Student: The target is a bacterial stress-response A/B barrel domain-containing protein. Its largely helical site mixes nonpolar side chains with glutamates and polar backbone groups. How does a binder cover the greasy parts while keeping the polar ones satisfied?

The target sequence: MMKEYIFLFALLLAGHNGFAQKATLAPGAIIHQVFFWLEHPDAMEDKAALKEGLETLNGISEVEMLVLGEPASTMVREVVVSDWDVSEIMFFGSVEDQDIYQNHPLHQAFIKEYGQLWNKVVVFDICVD

The starting minibinder: MSEDEEFAEMLNRVFERGAERGFRRLIRAFIRRVAREGDRFVVETEDGKVYRVRASELPPEARAFLEELAREAR

The predicted pose of the binder on its target:
């Protein structure tokens, strides 16, 4: 009986989440925004390797979503920072989940294995209202 | 979920994405050594933790990878 309700509830959530037109984040969720400047920006293999390493981190259960990117071709304006090479956007359910991610041994291995690829990183952590 | 099950699930998520070629570099760096002991892999990670996972509970790609590492005496 409890299993049947849990299954039905999970099916309803999967249906709504699979058809959602917009992602909805609960208050207190974290949007972790990271921008990388590569040591060698014209080395396409280095960019690809960084993205592959970041995709591996998506295996950590506390990472609810990962979006990778590069600078967009939008209008150039003084307030647009576009001289970075790779962006990593990760979603966490809470600060505690982000702390678990930051201390995860796979994340530590990522820094050790890939850290020589970049010379600068800027991070913006946003707490959702 | 036990630590062994969480580790197996992490491997499943990593290899399920279809980007296993790129993932091999990081996972090799993360895994210090692997041994096959009967129906289980004994996996030591770089932080010194040891996991015991049944080979049958791993996705085929992850199982093949751990078999490769065990053969290399890692």

Tutor: Mutants offer clues. Their structures and outcomes are a prediction model's presumably reasonable guesses, not measurements.

Student: Take the binder mutation A19G, at a loop alanine with no steady target contact.

Tutor: It ranks better and becomes the template, the design we build on. G19 makes no steady contact either, but binder R21 gains a salt bridge to target E52, perhaps through added loop flexibility.

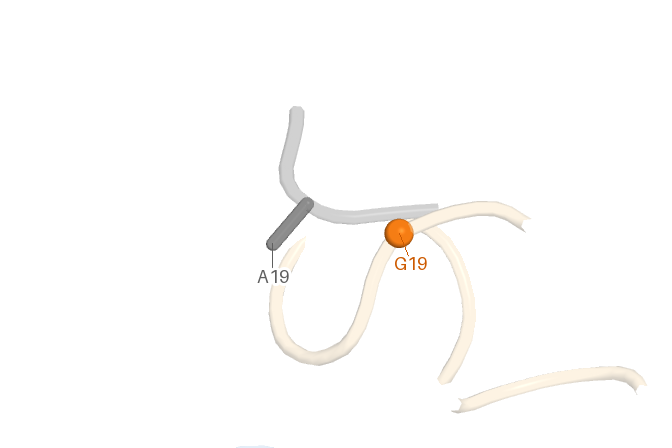
A19G, with no target residue near enough to draw; close-ups show old side chains gray, new ones orange and target residues blue. Only one of the repeated predictions is pictured each time, with dashes for its possible hydrogen bonds; the text goes by what most predictions agree on, which may be fewer bonds.

Student: What about F23R/R24E/F30L/T45V? Only F30 has steady contacts, with target P105 and L106.

Tutor: Predicted binding is improved, and all four carry forward. L30 additionally reaches target A109, V45 grazes target P105, and R23 forms a backbone hydrogen bond to target T56. No single mutation can take the credit.

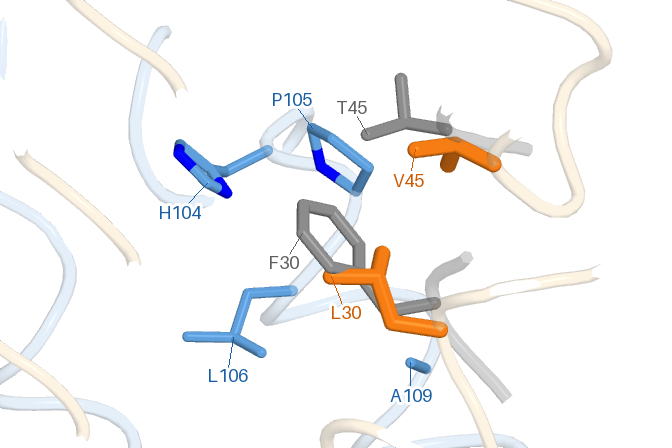
F30L/T45V beside target H104, P105, L106 and A109.

Student: Binder R21 rests against target E52. What does R21P do?

Tutor: It ranks worse. Proline keeps that contact, but binder R23 loses its bond to target T56, possibly because the ring constrains the loop.

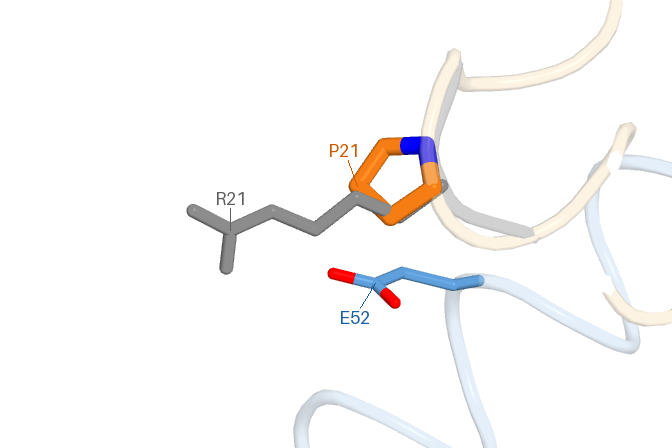
R21P beside target E52.

Student: And M10F/V14T/G18A/A29F? On the target, M10 grazes G59, H104 and L106, V14 contacts T56, G18 skims E55 and T56, and A29 meets E113.

Tutor: This is a far poorer predicted binder. It has no reliable placement on the target, so contacts cannot identify the cause.

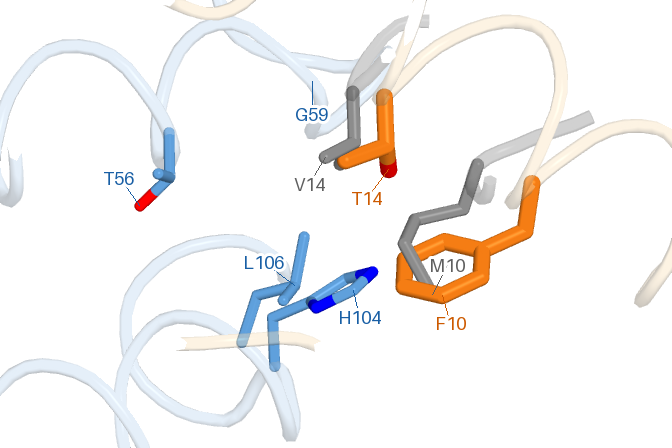
M10F/V14T with target T56, G59, H104 and L106.

Student: L26H changes a second-helix leucine lying against target T56, L106, A109 and F110.

Tutor: Predicted affinity falls sharply, although histidine keeps those neighbors and hydrogen-bonds to the backbone of target L106 and F110. Burying a polar ring in this greasy patch probably costs more than the bonds repay.

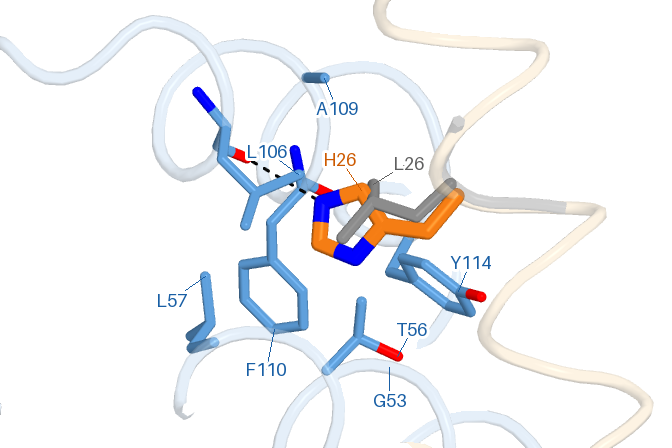
L26H among target T56, L106, A109, F110 and Y114.

Student: How about A29L/L30I? A29 touches target E113, and L30 touches target P105, L106 and A109.

Tutor: It ranks far worse. L29 gains target A109 while I30 loses it. Bulk at 29 or isoleucine's branching near the backbone may spoil the helix's fit.

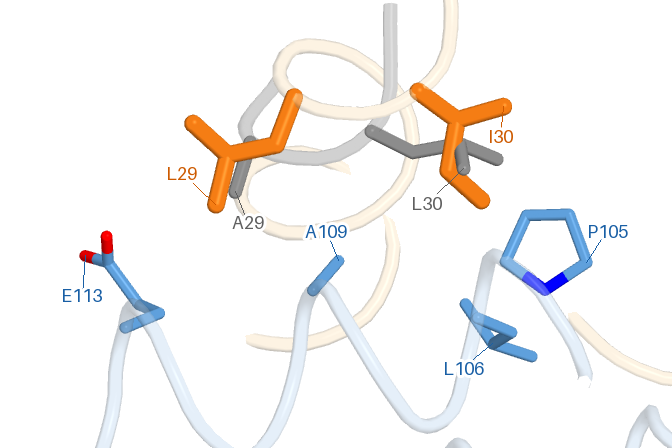
A29L/L30I with target P105, L106, A109 and E113.

Student: R25N replaces an arginine that lies against target Y114 and forms a salt bridge with target E113.

Tutor: The mutant is predicted to bind more weakly. Short, neutral asparagine scarcely reaches either residue, suggesting that length and positive charge matter here.

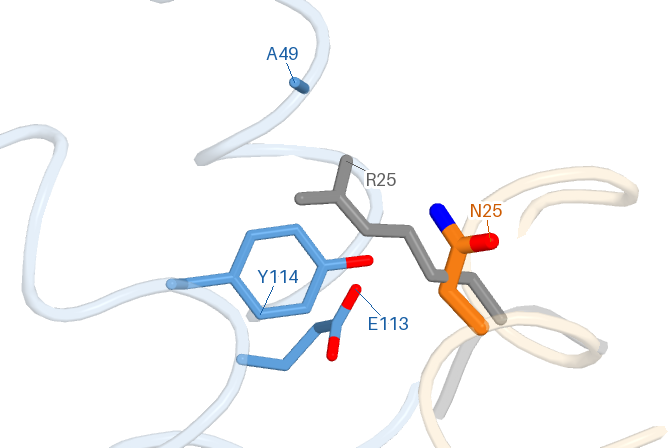
R25N with target A49, E113 and Y114.

Student: G22A adds a methyl group in the second helix, where glycine only brushes target E52, T56 and Y114.

Tutor: Predicted affinity rises greatly, making this the template. A22 settles against target E52, and binder G19 and R21 gain backbone hydrogen bonds to target T56 and E52 respectively, though binder R23 loses its own. Alanine plausibly steadies the helix and adjoining loop.

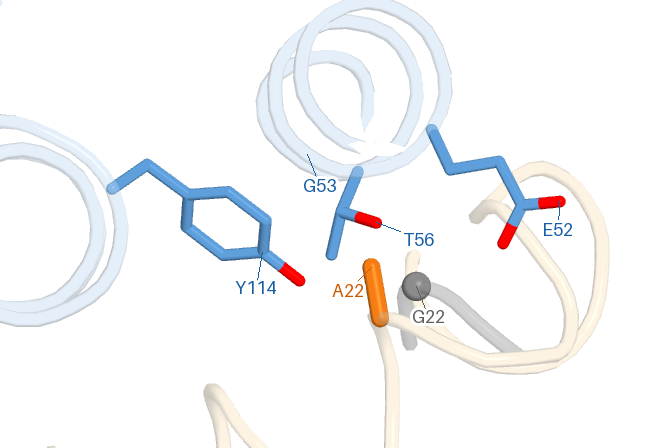
G22A with target E52, G53, T56 and Y114.

Student: M10A shortens the first-helix methionine that lightly touches target G59, H104 and L106.

Tutor: Predicted binding is greatly reduced, and no dependable pose emerges. Methionine may fill space that supports the interface or the binder's fold.

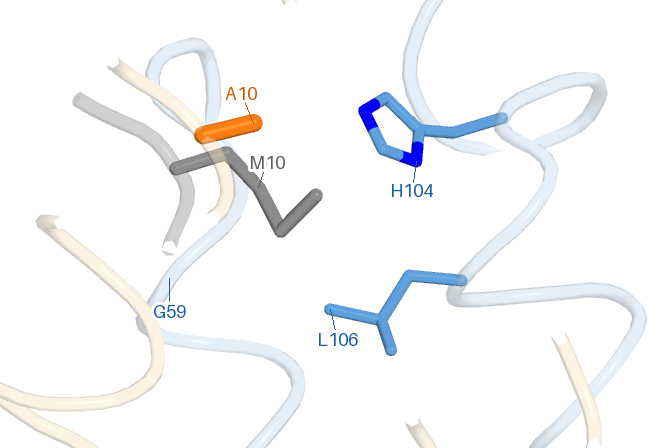
M10A with target G59, H104 and L106.

Student: M10F/F65L changes that same methionine, plus a third-helix residue without steady target contact.

Tutor: It ranks better and becomes the template. F10 sits against target G59, H104 and L106, while L65 stays off the interface. The ring probably fills that space more fully, though its effect is not isolated.

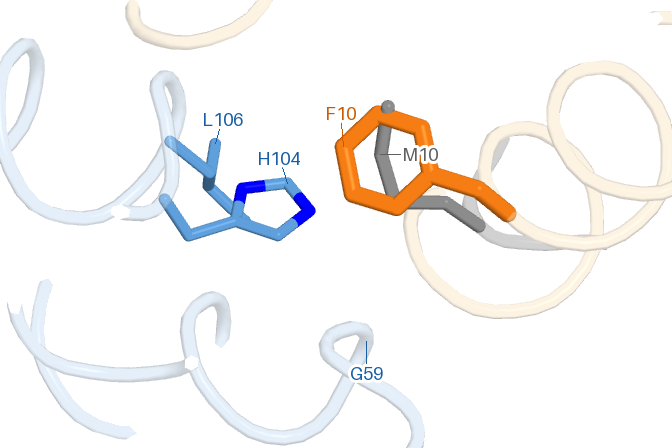
M10F with target G59, H104 and L106.

Student: What of A22K? The alanine now has both packing and a backbone hydrogen bond with target E52.

Tutor: It is a much poorer predicted binder. Lysine only skims target E52 and T56, and the backbone bonds from binder G19 and R21 disappear. A long side chain seems not to fit.

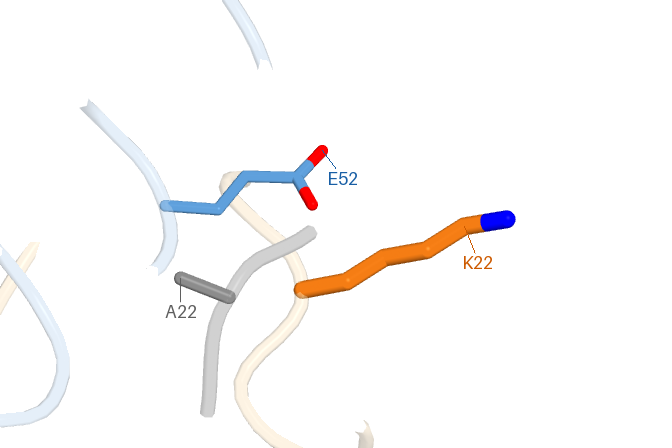
A22K near target E52, with the old binder laid onto the new pose.

Student: V45T restores threonine on a strand where valine leans on target P105.

Tutor: Predicted binding is essentially unchanged, and the template keeps valine. The contact vanishes, so it probably contributes little.

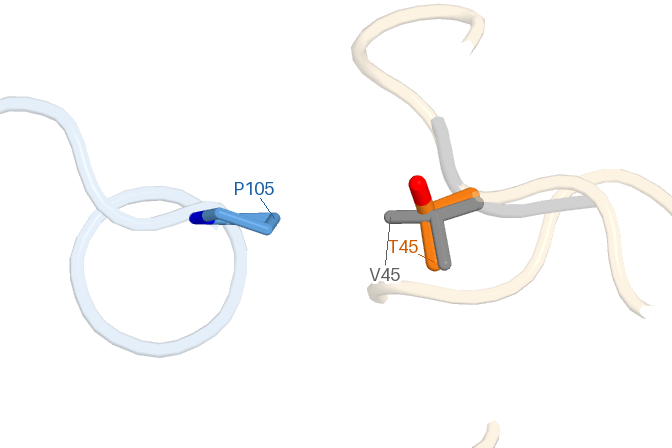
V45T beside target P105.

Student: And R21L, where arginine touches target E52 and makes a backbone hydrogen bond to it?

Tutor: It ranks about the same and is not kept. Leucine preserves the bond and binder E20 adds another, suggesting that the backbone matters more than the charge.

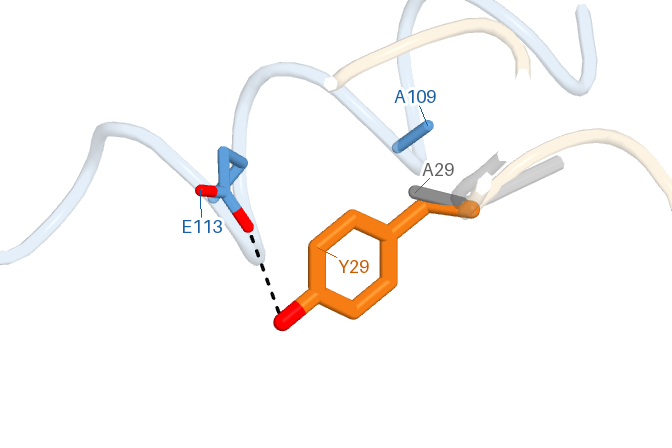
R21L beside target E52.

Student: E20R/R21A changes that arginine along with a loop glutamate that hardly reaches target E52.

Tutor: Predicted affinity holds level, so the template stays. Both new residues make backbone hydrogen bonds to target E52, which apparently require no particular side chain.

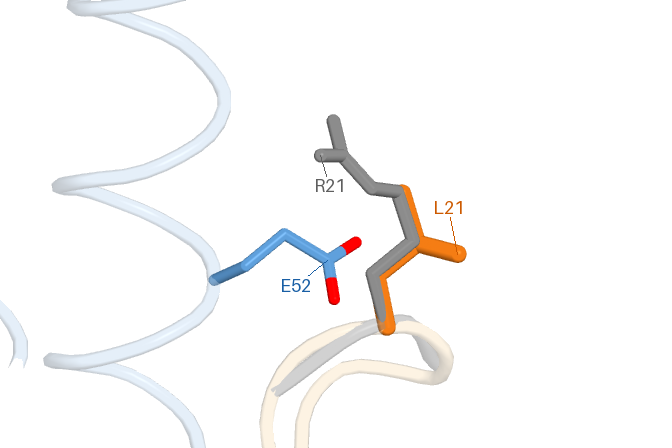
E20R/R21A beside target E52.

Student: G19A puts alanine back where glycine makes a backbone hydrogen bond to target T56.

Tutor: The ranking is much the same, and glycine stays. A19 retains the bond and touches target E52. Glycine's earlier advantage may have depended on surroundings that have since changed.

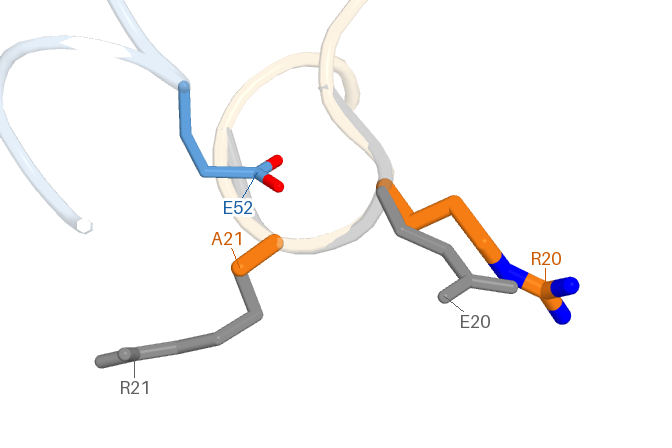
G19A with target E52 and T56.

Student: Consider R13E/A22G/R25A/L30F. On the target, R13 bonds to G59's backbone and touches S61, A22 meets E52, R25 pairs with E113, and L30 covers P105 and L106.

Tutor: It ranks far worse, with no trustworthy pose. Losing two arginines near an acidic surface could hurt, as could undoing G22A, but the effects cannot be separated.

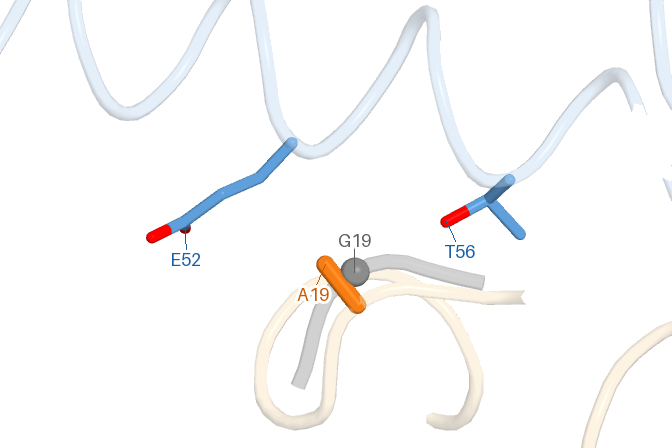

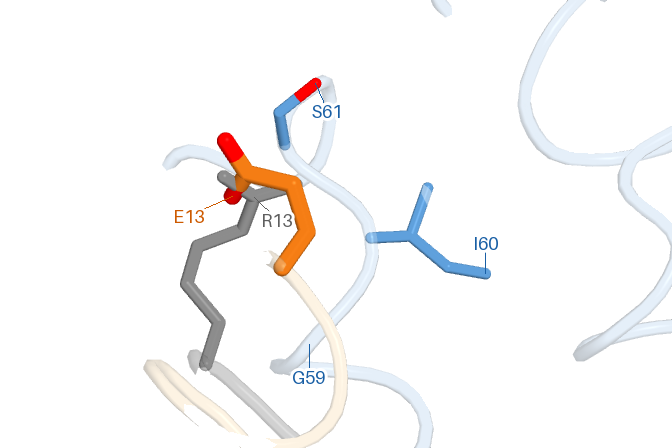

R13E with target G59, I60 and S61.

Student: R13E/V14M changes that same first-helix arginine and a valine that now just brushes target T56, G59 and L106.

Tutor: Predicted affinity falls steeply, and the placement is uncertain. Glutamate's side chain cannot donate arginine's hydrogen bond, which may explain it, although the larger methionine could also interfere.

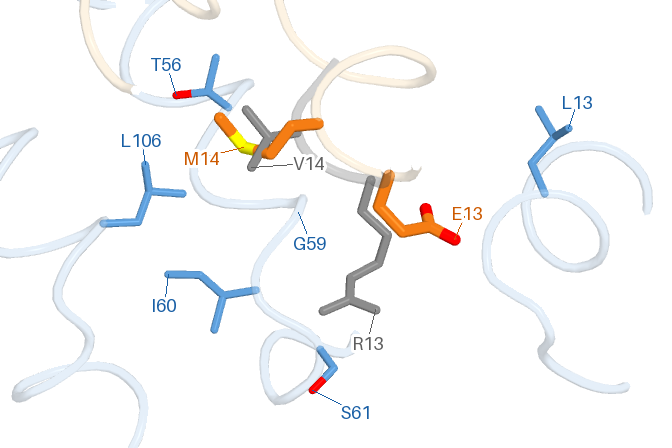
R13E/V14M with target T56, G59, S61 and L106.

Student: What about F10R/G19I/R23E/L30F? On the target, F10 covers G59, H104 and L106, G19 bonds to T56, R23 grazes T56, and L30 meets P105 and L106.

Tutor: It is predicted to bind far more weakly, with no reliable pose to inspect. Putting charge in phenylalanine's nonpolar place is one possible cause among several.

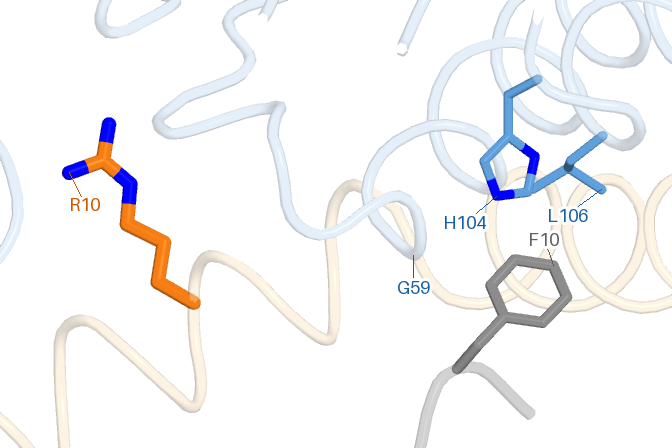
F10R with target G59, H104 and L106, the mutant laid onto the template's pose.

Student: Which design ranks best overall?

Tutor: The one carrying M10F/A19G/G22A/F23R/R24E/F30L/T45V/F65L, a far better predicted binder than the start, with a confidently modelled interface.

Its sequence: MSEDEEFAEFLNRVFERGGERARERLIRALIRRVAREGDRFVVEVEDGKVYRVRASELPPEARALLEELAREAR

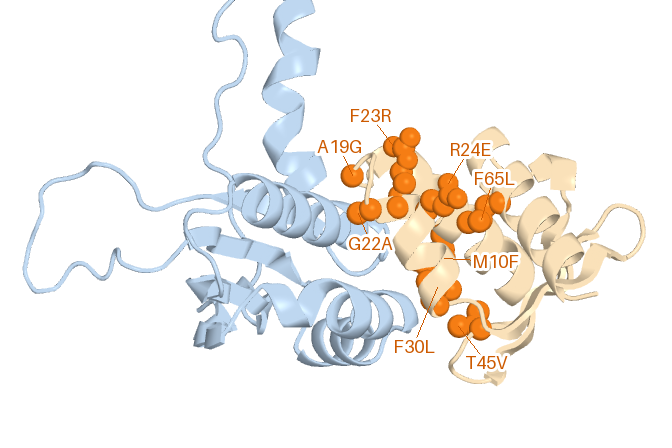
The final complex, with the target pale blue, the binder pale orange and side chains that differ from the start as orange spheres.

Student: So what does this target want from a binder?

Tutor: The predictions favor nonpolar packing bordered by polar contacts. Binder L26 lies against target T56, A109, F110 and Y114, with binder F10 and L30 covering the patch around target L106, though those two were only introduced alongside other mutations. Arginine suits binder position 25, pairing with target E113, and probably 13, bonding to target G59's backbone. Alanine is favored at 22 and 29, where space appears tight. The binder's loop at 19 to 21 offers backbone hydrogen bonds to target T56 and E52 and tolerates several side chains.

The predictions argue against histidine at 26, alanine at 10, proline at 21, glycine or lysine at 22, a short neutral residue at 25 and bulk at 29. An added hydrogen bond does not by itself make a better predicted binder.